# Swapping side chains on a nanobody against an M23 peptidase domain

The target was a peptidase M23 domain-containing protein from unclassified Nocardioides.

Target sequence, possibly one domain of the protein: MPVPSESDPDPRWQFFSKDKHWYRSPWFAGQHQIMIGFGCNDSPWYAPDARCPGSDGFHHGIDIAMPCGTPLRAGGAGVVLAPDGPGAPGAAYGTEPFRIRVSEASGSYDVLIAHADQVMVKSGEKVRRRQRLAQASDSGAPDGCHLHFEVRPAGRGVDAAVDPSPWLQLTSD

Starting nanobody binder, numbered sequentially along the chain: QVQLQESGGGLVQAGGSLRLSCAASGSIPSTWFVGWYRQAPGKQREFVAISGKGKEYFAGSVKGRFTISRDNAKNTVYLQMNSLEPEDTAVYYCNVGVREQPYWGQGTQVTVSA

Every structure and change in binding described here came from prediction, not from measurement.

Round 1. The swap T31Y replaced a threonine in the binder's CDR1 loop that rested against target P48. Here the swap sharply lowered predicted binding, and the starting design remained the incumbent. The variant could not be placed reliably on the target, so there were no new contacts to explain the loss.

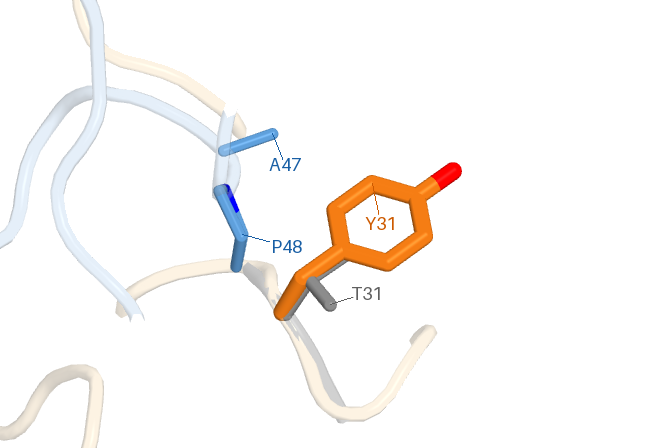
T31Y near target A47 and P48, overlaid on the earlier design's pose, with the old side chain gray, the new one orange and target residues blue. The close-ups each come from a single predicted structure, whose polar contacts are dashed; the text goes by what most predictions agree on, which may be fewer bonds.

Round 2. R99K changed a CDR3 arginine that lay against target W45 and Y46, hydrogen-bonded to Y46 and the W45 backbone, and formed salt bridges with target D63 and D143. The variant's predicted affinity decreased, and it was dropped. Its binding geometry was uncertain. Lysine kept the positive charge but may have been a poor substitute for arginine's broad, hydrogen-bonding guanidinium group.

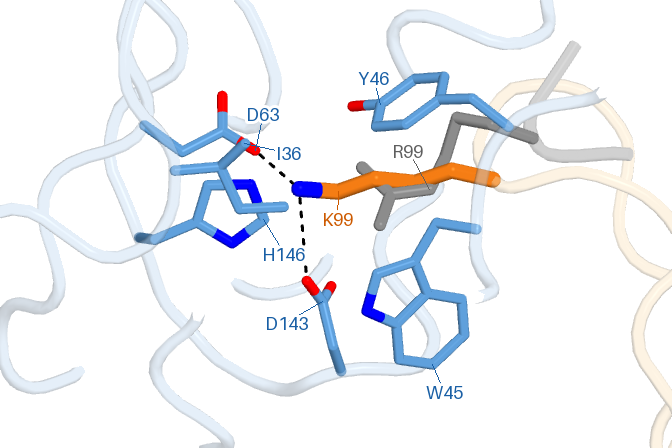
R99K among target W45, Y46, D63 and D143.

Round 3. G52Y/R99P altered the same arginine along with a CDR2 glycine that only grazed target P44. Following these swaps, the binder was predicted to bind far more weakly, and neither was kept. No dependable pose emerged. Proline could not supply arginine's salt bridges, and tyrosine may have crowded target P44, but the two effects could not be separated.

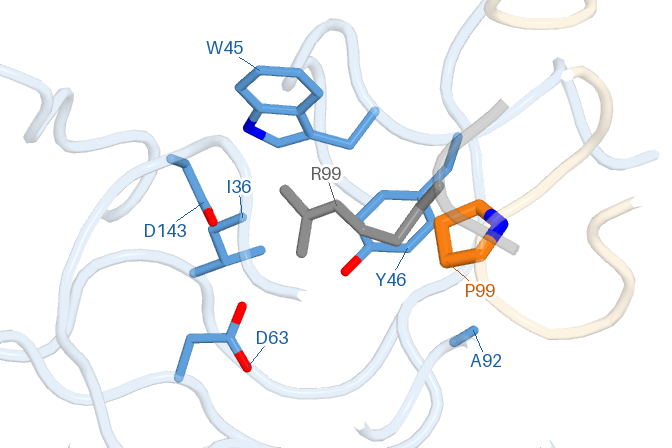
R99P with target W45, Y46, D63 and D143.

Round 4. V98Y enlarged a CDR3 valine that brushed target W45 and A47. Under this swap, computed affinity moved downward, leaving the starting design in place. The modelled complex was too uncertain to show why, though the ring may have needed more room than the site offered.

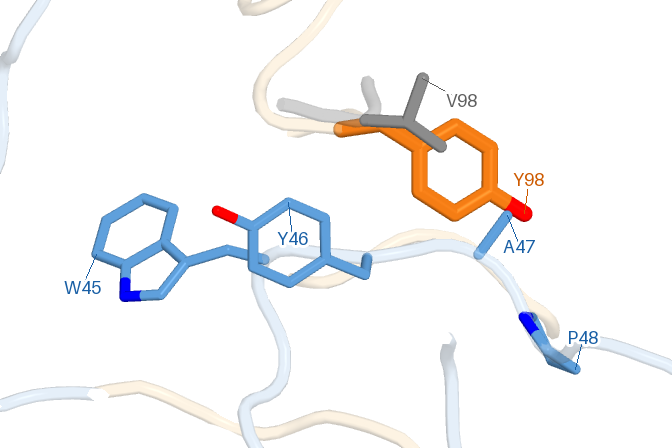
V98Y beside target W45, Y46, A47 and P48.

Round 5. T31F/V34A/G52S changed three binder residues: T31 lay on target P48, V34 had no lasting target contact, and G52 skimmed target P44. In terms of predicted binding, the trio made the binder superior to the incumbent, and all three were carried forward. Binder S52 now pressed on target P44 and hydrogen-bonded to its backbone, while F31 and A34 made no steady contact. Binder W32 gained packing with target A47, and binder Y37 a hydrogen bond to the target P142 backbone. Meanwhile binder F33 let go of target P44, and binder R99 of target W45. The new hydrogen bonds plausibly helped, but no single swap could be credited.

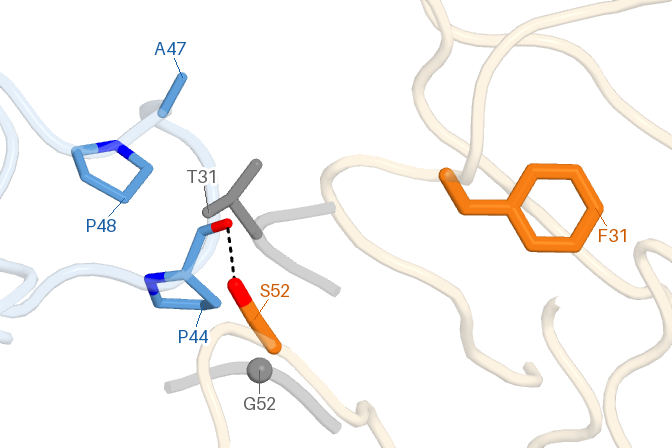
G52S and T31F with target P44, A47 and P48.

Round 6. F33Y added a hydroxyl to the CDR1 ring that sat against target W45. Here the swap raised predicted binding, and the variant became the incumbent. Tyrosine kept that packing, while binder Y57 lost a hydrogen bond to the target D42 backbone. The gain belonged to this one swap, although the contacts did not explain it.

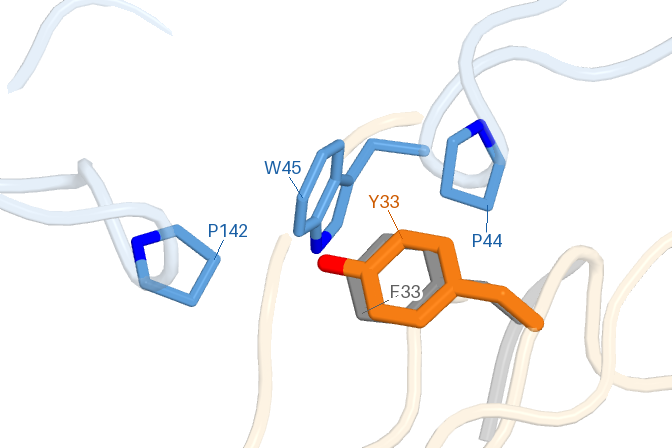
F33Y beside target P44, W45 and P142.

Round 7. S52G/E56I removed the serine bonded to the target P44 backbone and replaced a CDR2 glutamate with no regular target contact. The variant's predicted affinity was roughly maintained, and the incumbent stayed. Glycine only brushed target P44, isoleucine found no partner, and binder W32 gained contact with target Y46. The serine's hydrogen bond therefore seemed dispensable, unless the other changes made up for it.

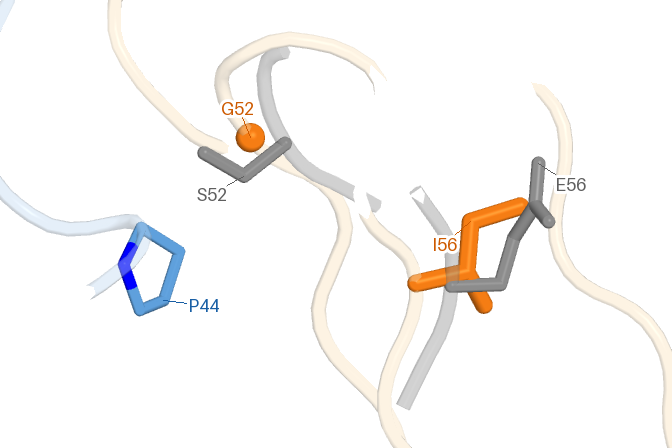
S52G and E56I with target P44.

Round 8. S52L put a branched hydrocarbon in place of that same serine against target P44. Following the swap, the binder was expected to bind far more weakly, so serine was retained. No trustworthy pose was found. Since glycine had been tolerated, leucine's bulk was a likelier cause than the missing hydroxyl.

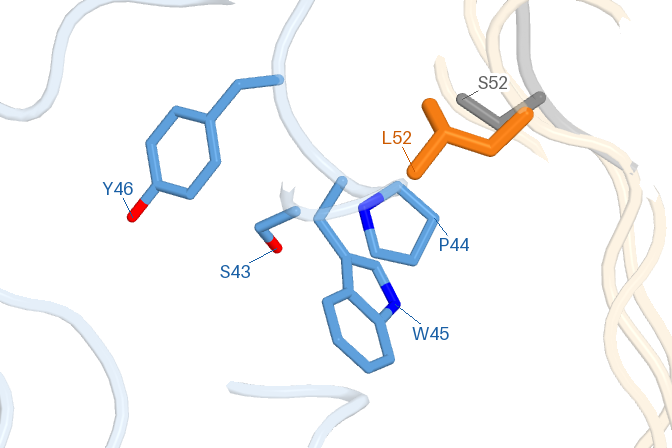
S52L overlaid on the earlier design's pose, near target S43, P44, W45 and Y46.

Round 9. Y33F/K53R changed the ring on target W45 and a CDR2 lysine that hydrogen-bonded to the backbones of target S43, Y46 and S55 while lying along Y46, P48 and S55. Under this pair, modelled affinity moved steeply downward, and both were discarded. Phenylalanine still met target W45. Arginine kept the backbone bonds but lost the packing on target Y46, and both it and binder Y57 gained bonds to the target D42 backbone. Undoing round 6 probably contributed to the fall, and the extra hydrogen bonds did not prevent it.

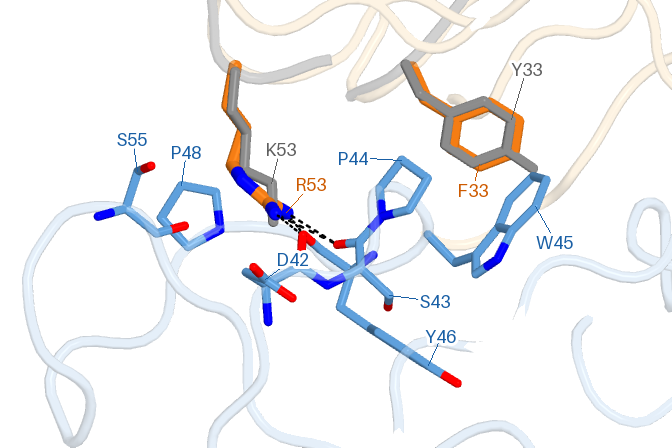
K53R and Y33F with target D42, S43, W45, Y46, P48 and S55.

Round 10. F31D placed a negative charge at a CDR1 position that had no steady hold on the target. In terms of predicted binding, it left the binder inferior to the incumbent, and F31 stayed. The aspartate reached target A47 and P48, and the pose shifted. Binder R99 recovered target W45 and binder Q44 met target R12, but binder W32 lost target A47, and binder Y37 lost its packing on target R12 and its bond to P142. The rearrangement apparently cost more than it returned.

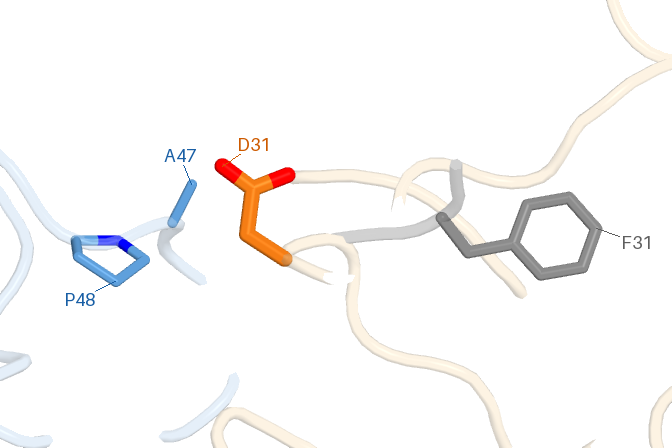
F31D near target A47 and P48, with the old binder overlaid on the new pose.

Round 11. S52N/Y57G replaced two CDR2 residues that both leaned on target P44, the serine also bonding to its backbone. Here the pair greatly lowered predicted binding and was set aside. The variant's placement was unreliable. Asparagine may have been too large for position 52, as leucine seemed to be, but removing the ring at position 57 could also have mattered.

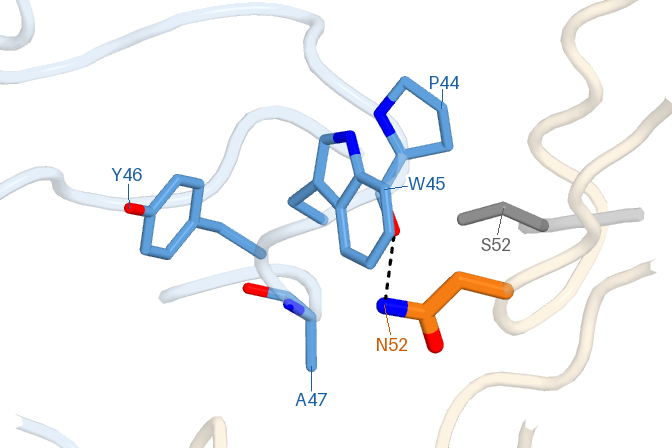
S52N beside target P44, W45, Y46 and A47.

Round 12. W32F/Y33V shrank neighbouring CDR1 aromatics that rested on target A47 and W45, respectively. The variant's computed affinity decreased steeply, and the incumbent held. In a shifted pose, binder F32 had no steady partner and V33 only grazed target P44. Binder F47 also lost its backbone hydrogen bond with target P11. New contacts from binder F31 to target P48, and from binder R99 to target Y46 and D63, seemingly could not replace the aromatic packing.

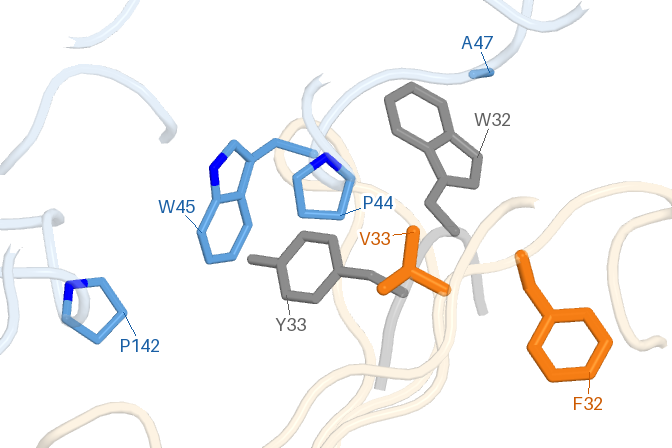
Y33V and W32F with target P44, W45, A47 and P142.

Round 13. Y33W/E56T enlarged the ring against target W45 and replaced the CDR2 glutamate that lacked a target partner. Following these swaps, the binder was predicted to bind more strongly, and both entered the incumbent. Binder W33 stayed on target W45, binder W32 gained contact with target Y46, and the threonine made no lasting contact. A broader ring may have fitted this aromatic stretch of target loop better, although E56T could have contributed.

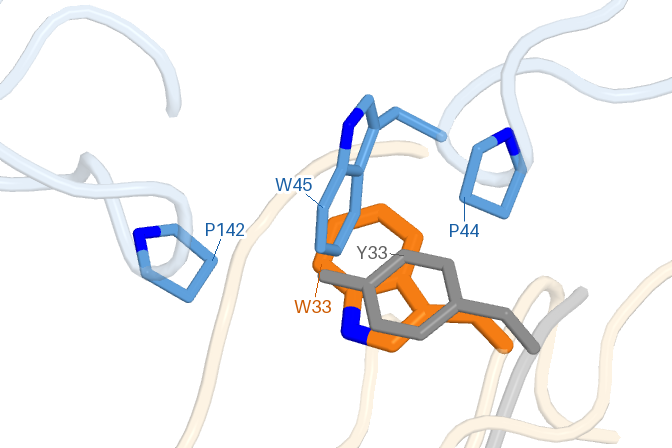
Y33W beside target P44, W45 and P142.

Round 14. P102M replaced a CDR3 proline nestled against target G140 and P142. Under this swap, predicted affinity moved downward, and proline was kept. Methionine touched the same residues, but packing was lost between binder W32 and target Y46, binder R45 and target R12, and binder N95 and target P142. Proline's rigidity may have held CDR3 in a shape that supported the wider interface.

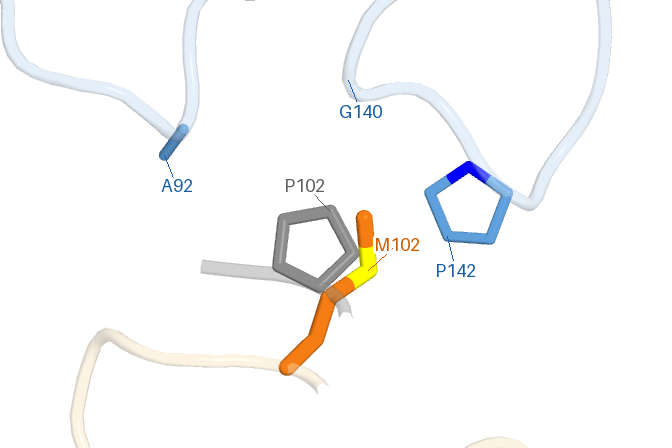
P102M near target A92, G140 and P142.

Round 15. K53N/K55T/P102Y changed that proline, the lysine bonded to the backbones of target S43, Y46 and S55, and binder K55, which by then had no steady target contact. In terms of predicted binding, the variant was far inferior to the incumbent and was dropped. Binder N53 still touched target P48 and S55 but hydrogen-bonded only to S55, through its own backbone. The threonine found no partner, and the tyrosine kept proline's contacts. Binder R45 lost target R12, and binder Q101 lost target A91. Asparagine probably lacked lysine's reach, though losing the proline may also have hurt.

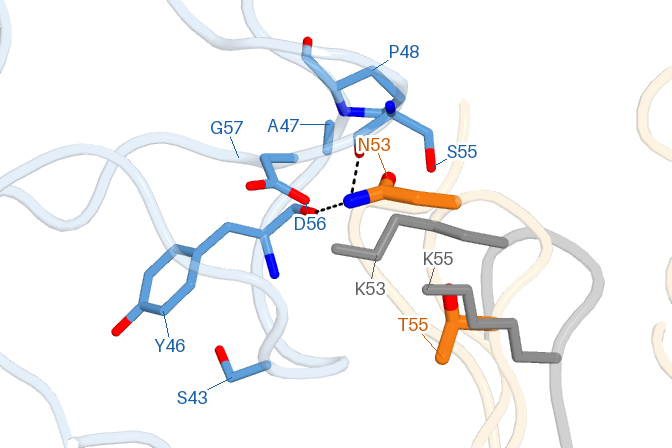
K53N and K55T with target S43, Y46, P48 and S55.

Round 16. Y57T/Q101L replaced a CDR2 tyrosine lying on target F15 and P44 and a CDR3 glutamine lying on target A91. Here the pair raised predicted binding, and both were carried forward. Leucine covered target A91 and A92, while threonine only brushed target Q14. Binder K53 gave up its packing on target Y46 and its bond to the target S55 backbone. A hydrophobic side chain plausibly suited the two alanines, but neither swap was tried alone.

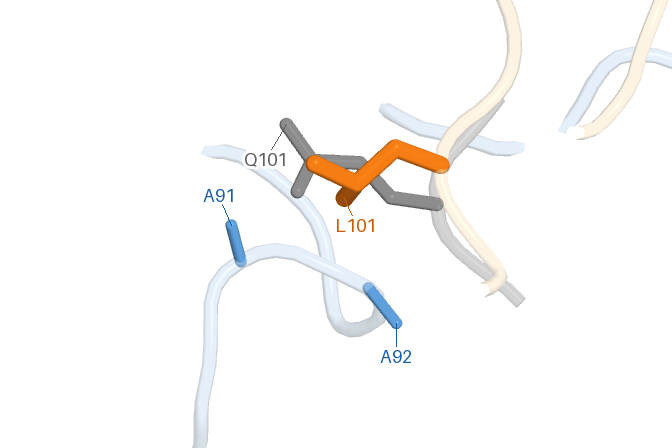
Q101L beside target A91 and A92.

Round 17. W33V/I50Y shrank the tryptophan on target W45 and enlarged a CDR2 isoleucine that sat against target P44 and W45. The variant's predicted affinity decreased greatly, and the incumbent stayed. No reliable structure resulted. Valine at position 33 had also accompanied a large loss in round 12, which suggested a need for the ring, but tyrosine may have crowded the same patch.

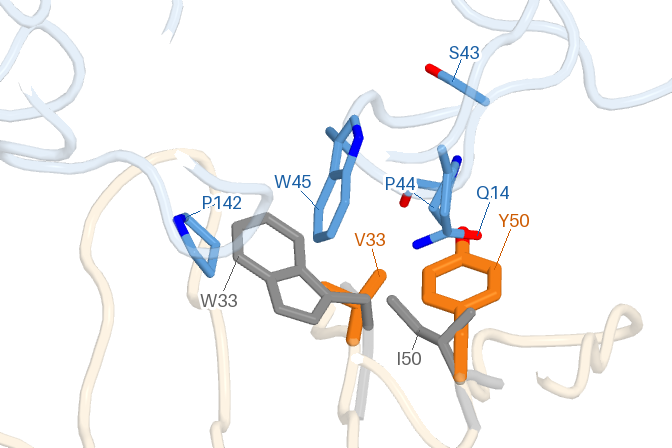
I50Y and W33V overlaid on the earlier design's pose, near target Q14, P44, W45 and P142.

Round 18. W33F/S52A reduced the ring on target W45 and removed the hydroxyl from the serine bonded to the target P44 backbone. Following these swaps, the binder was predicted to bind far more weakly, and neither was kept. Both new residues retained the packing, but the hydrogen bond vanished and binder W32 lost target Y46. Given rounds 6 and 7, phenylalanine was the likelier cause, although alanine could not be cleared.

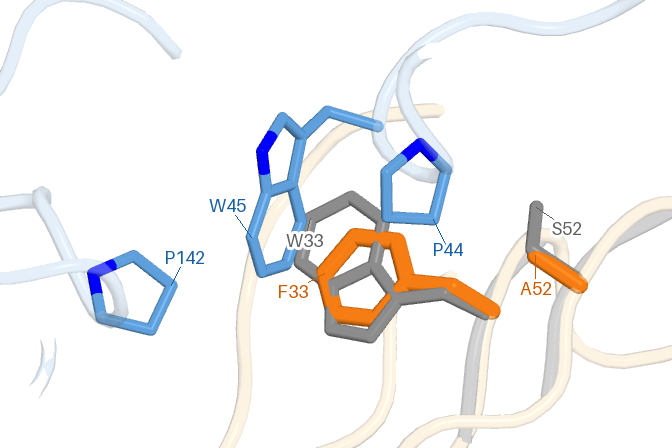
W33F and S52A with target P44, W45 and P142.

The best design overall came from round 16 and carried T31F/F33W/V34A/G52S/E56T/Y57T/Q101L. It was predicted to bind far better than the starting nanobody, through a confidently modelled interface.

Final sequence: QVQLQESGGGLVQAGGSLRLSCAASGSIPSFWWAGWYRQAPGKQREFVAISSKGKTTFAGSVKGRFTISRDNAKNTVYLQMNSLEPEDTAVYYCNVGVRELPYWGQGTQVTVSA

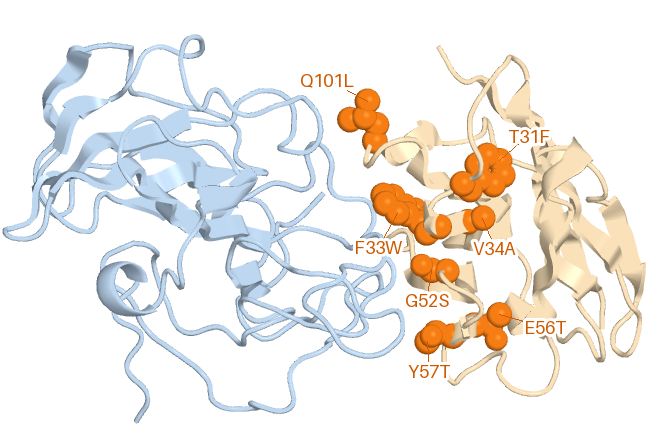
The final complex, with the target pale blue, the binder pale orange and side chains that differ from the start as orange spheres.

The predictions favored a binder that gripped the target loop from S43 to P48 with large rings and hydrogen bonds to its backbone. Tryptophan was preferred at binder position 33, against target W45, and was retained at 32, against target Y46 and A47. Binder I50 supplied hydrophobic packing on target P44 and W45. Binder position 52 suited a very small residue, serine or perhaps glycine, and 53 suited a lysine reaching the target backbone. Several of these preferences rested on combined swaps.

In CDR3, the favored design set a hydrophobic leucine at 101 against target A91 and A92 and kept proline at 102 against target P142, which binder Y37, N95 and W104 also contacted. Binder framework residues 44 to 47 met target P11, R12 and Q14, though no round varied them.

The predictions argued against bulk at binder position 52, valine or a return to phenylalanine at 33, tyrosine or aspartate at 31, tyrosine at 98, and replacing K53 or P102. Replacing binder R99 was also disfavored early on, although it was not among the final contacts. Added contacts alone were a poor guide, since several variants gained hydrogen bonds while losing predicted affinity.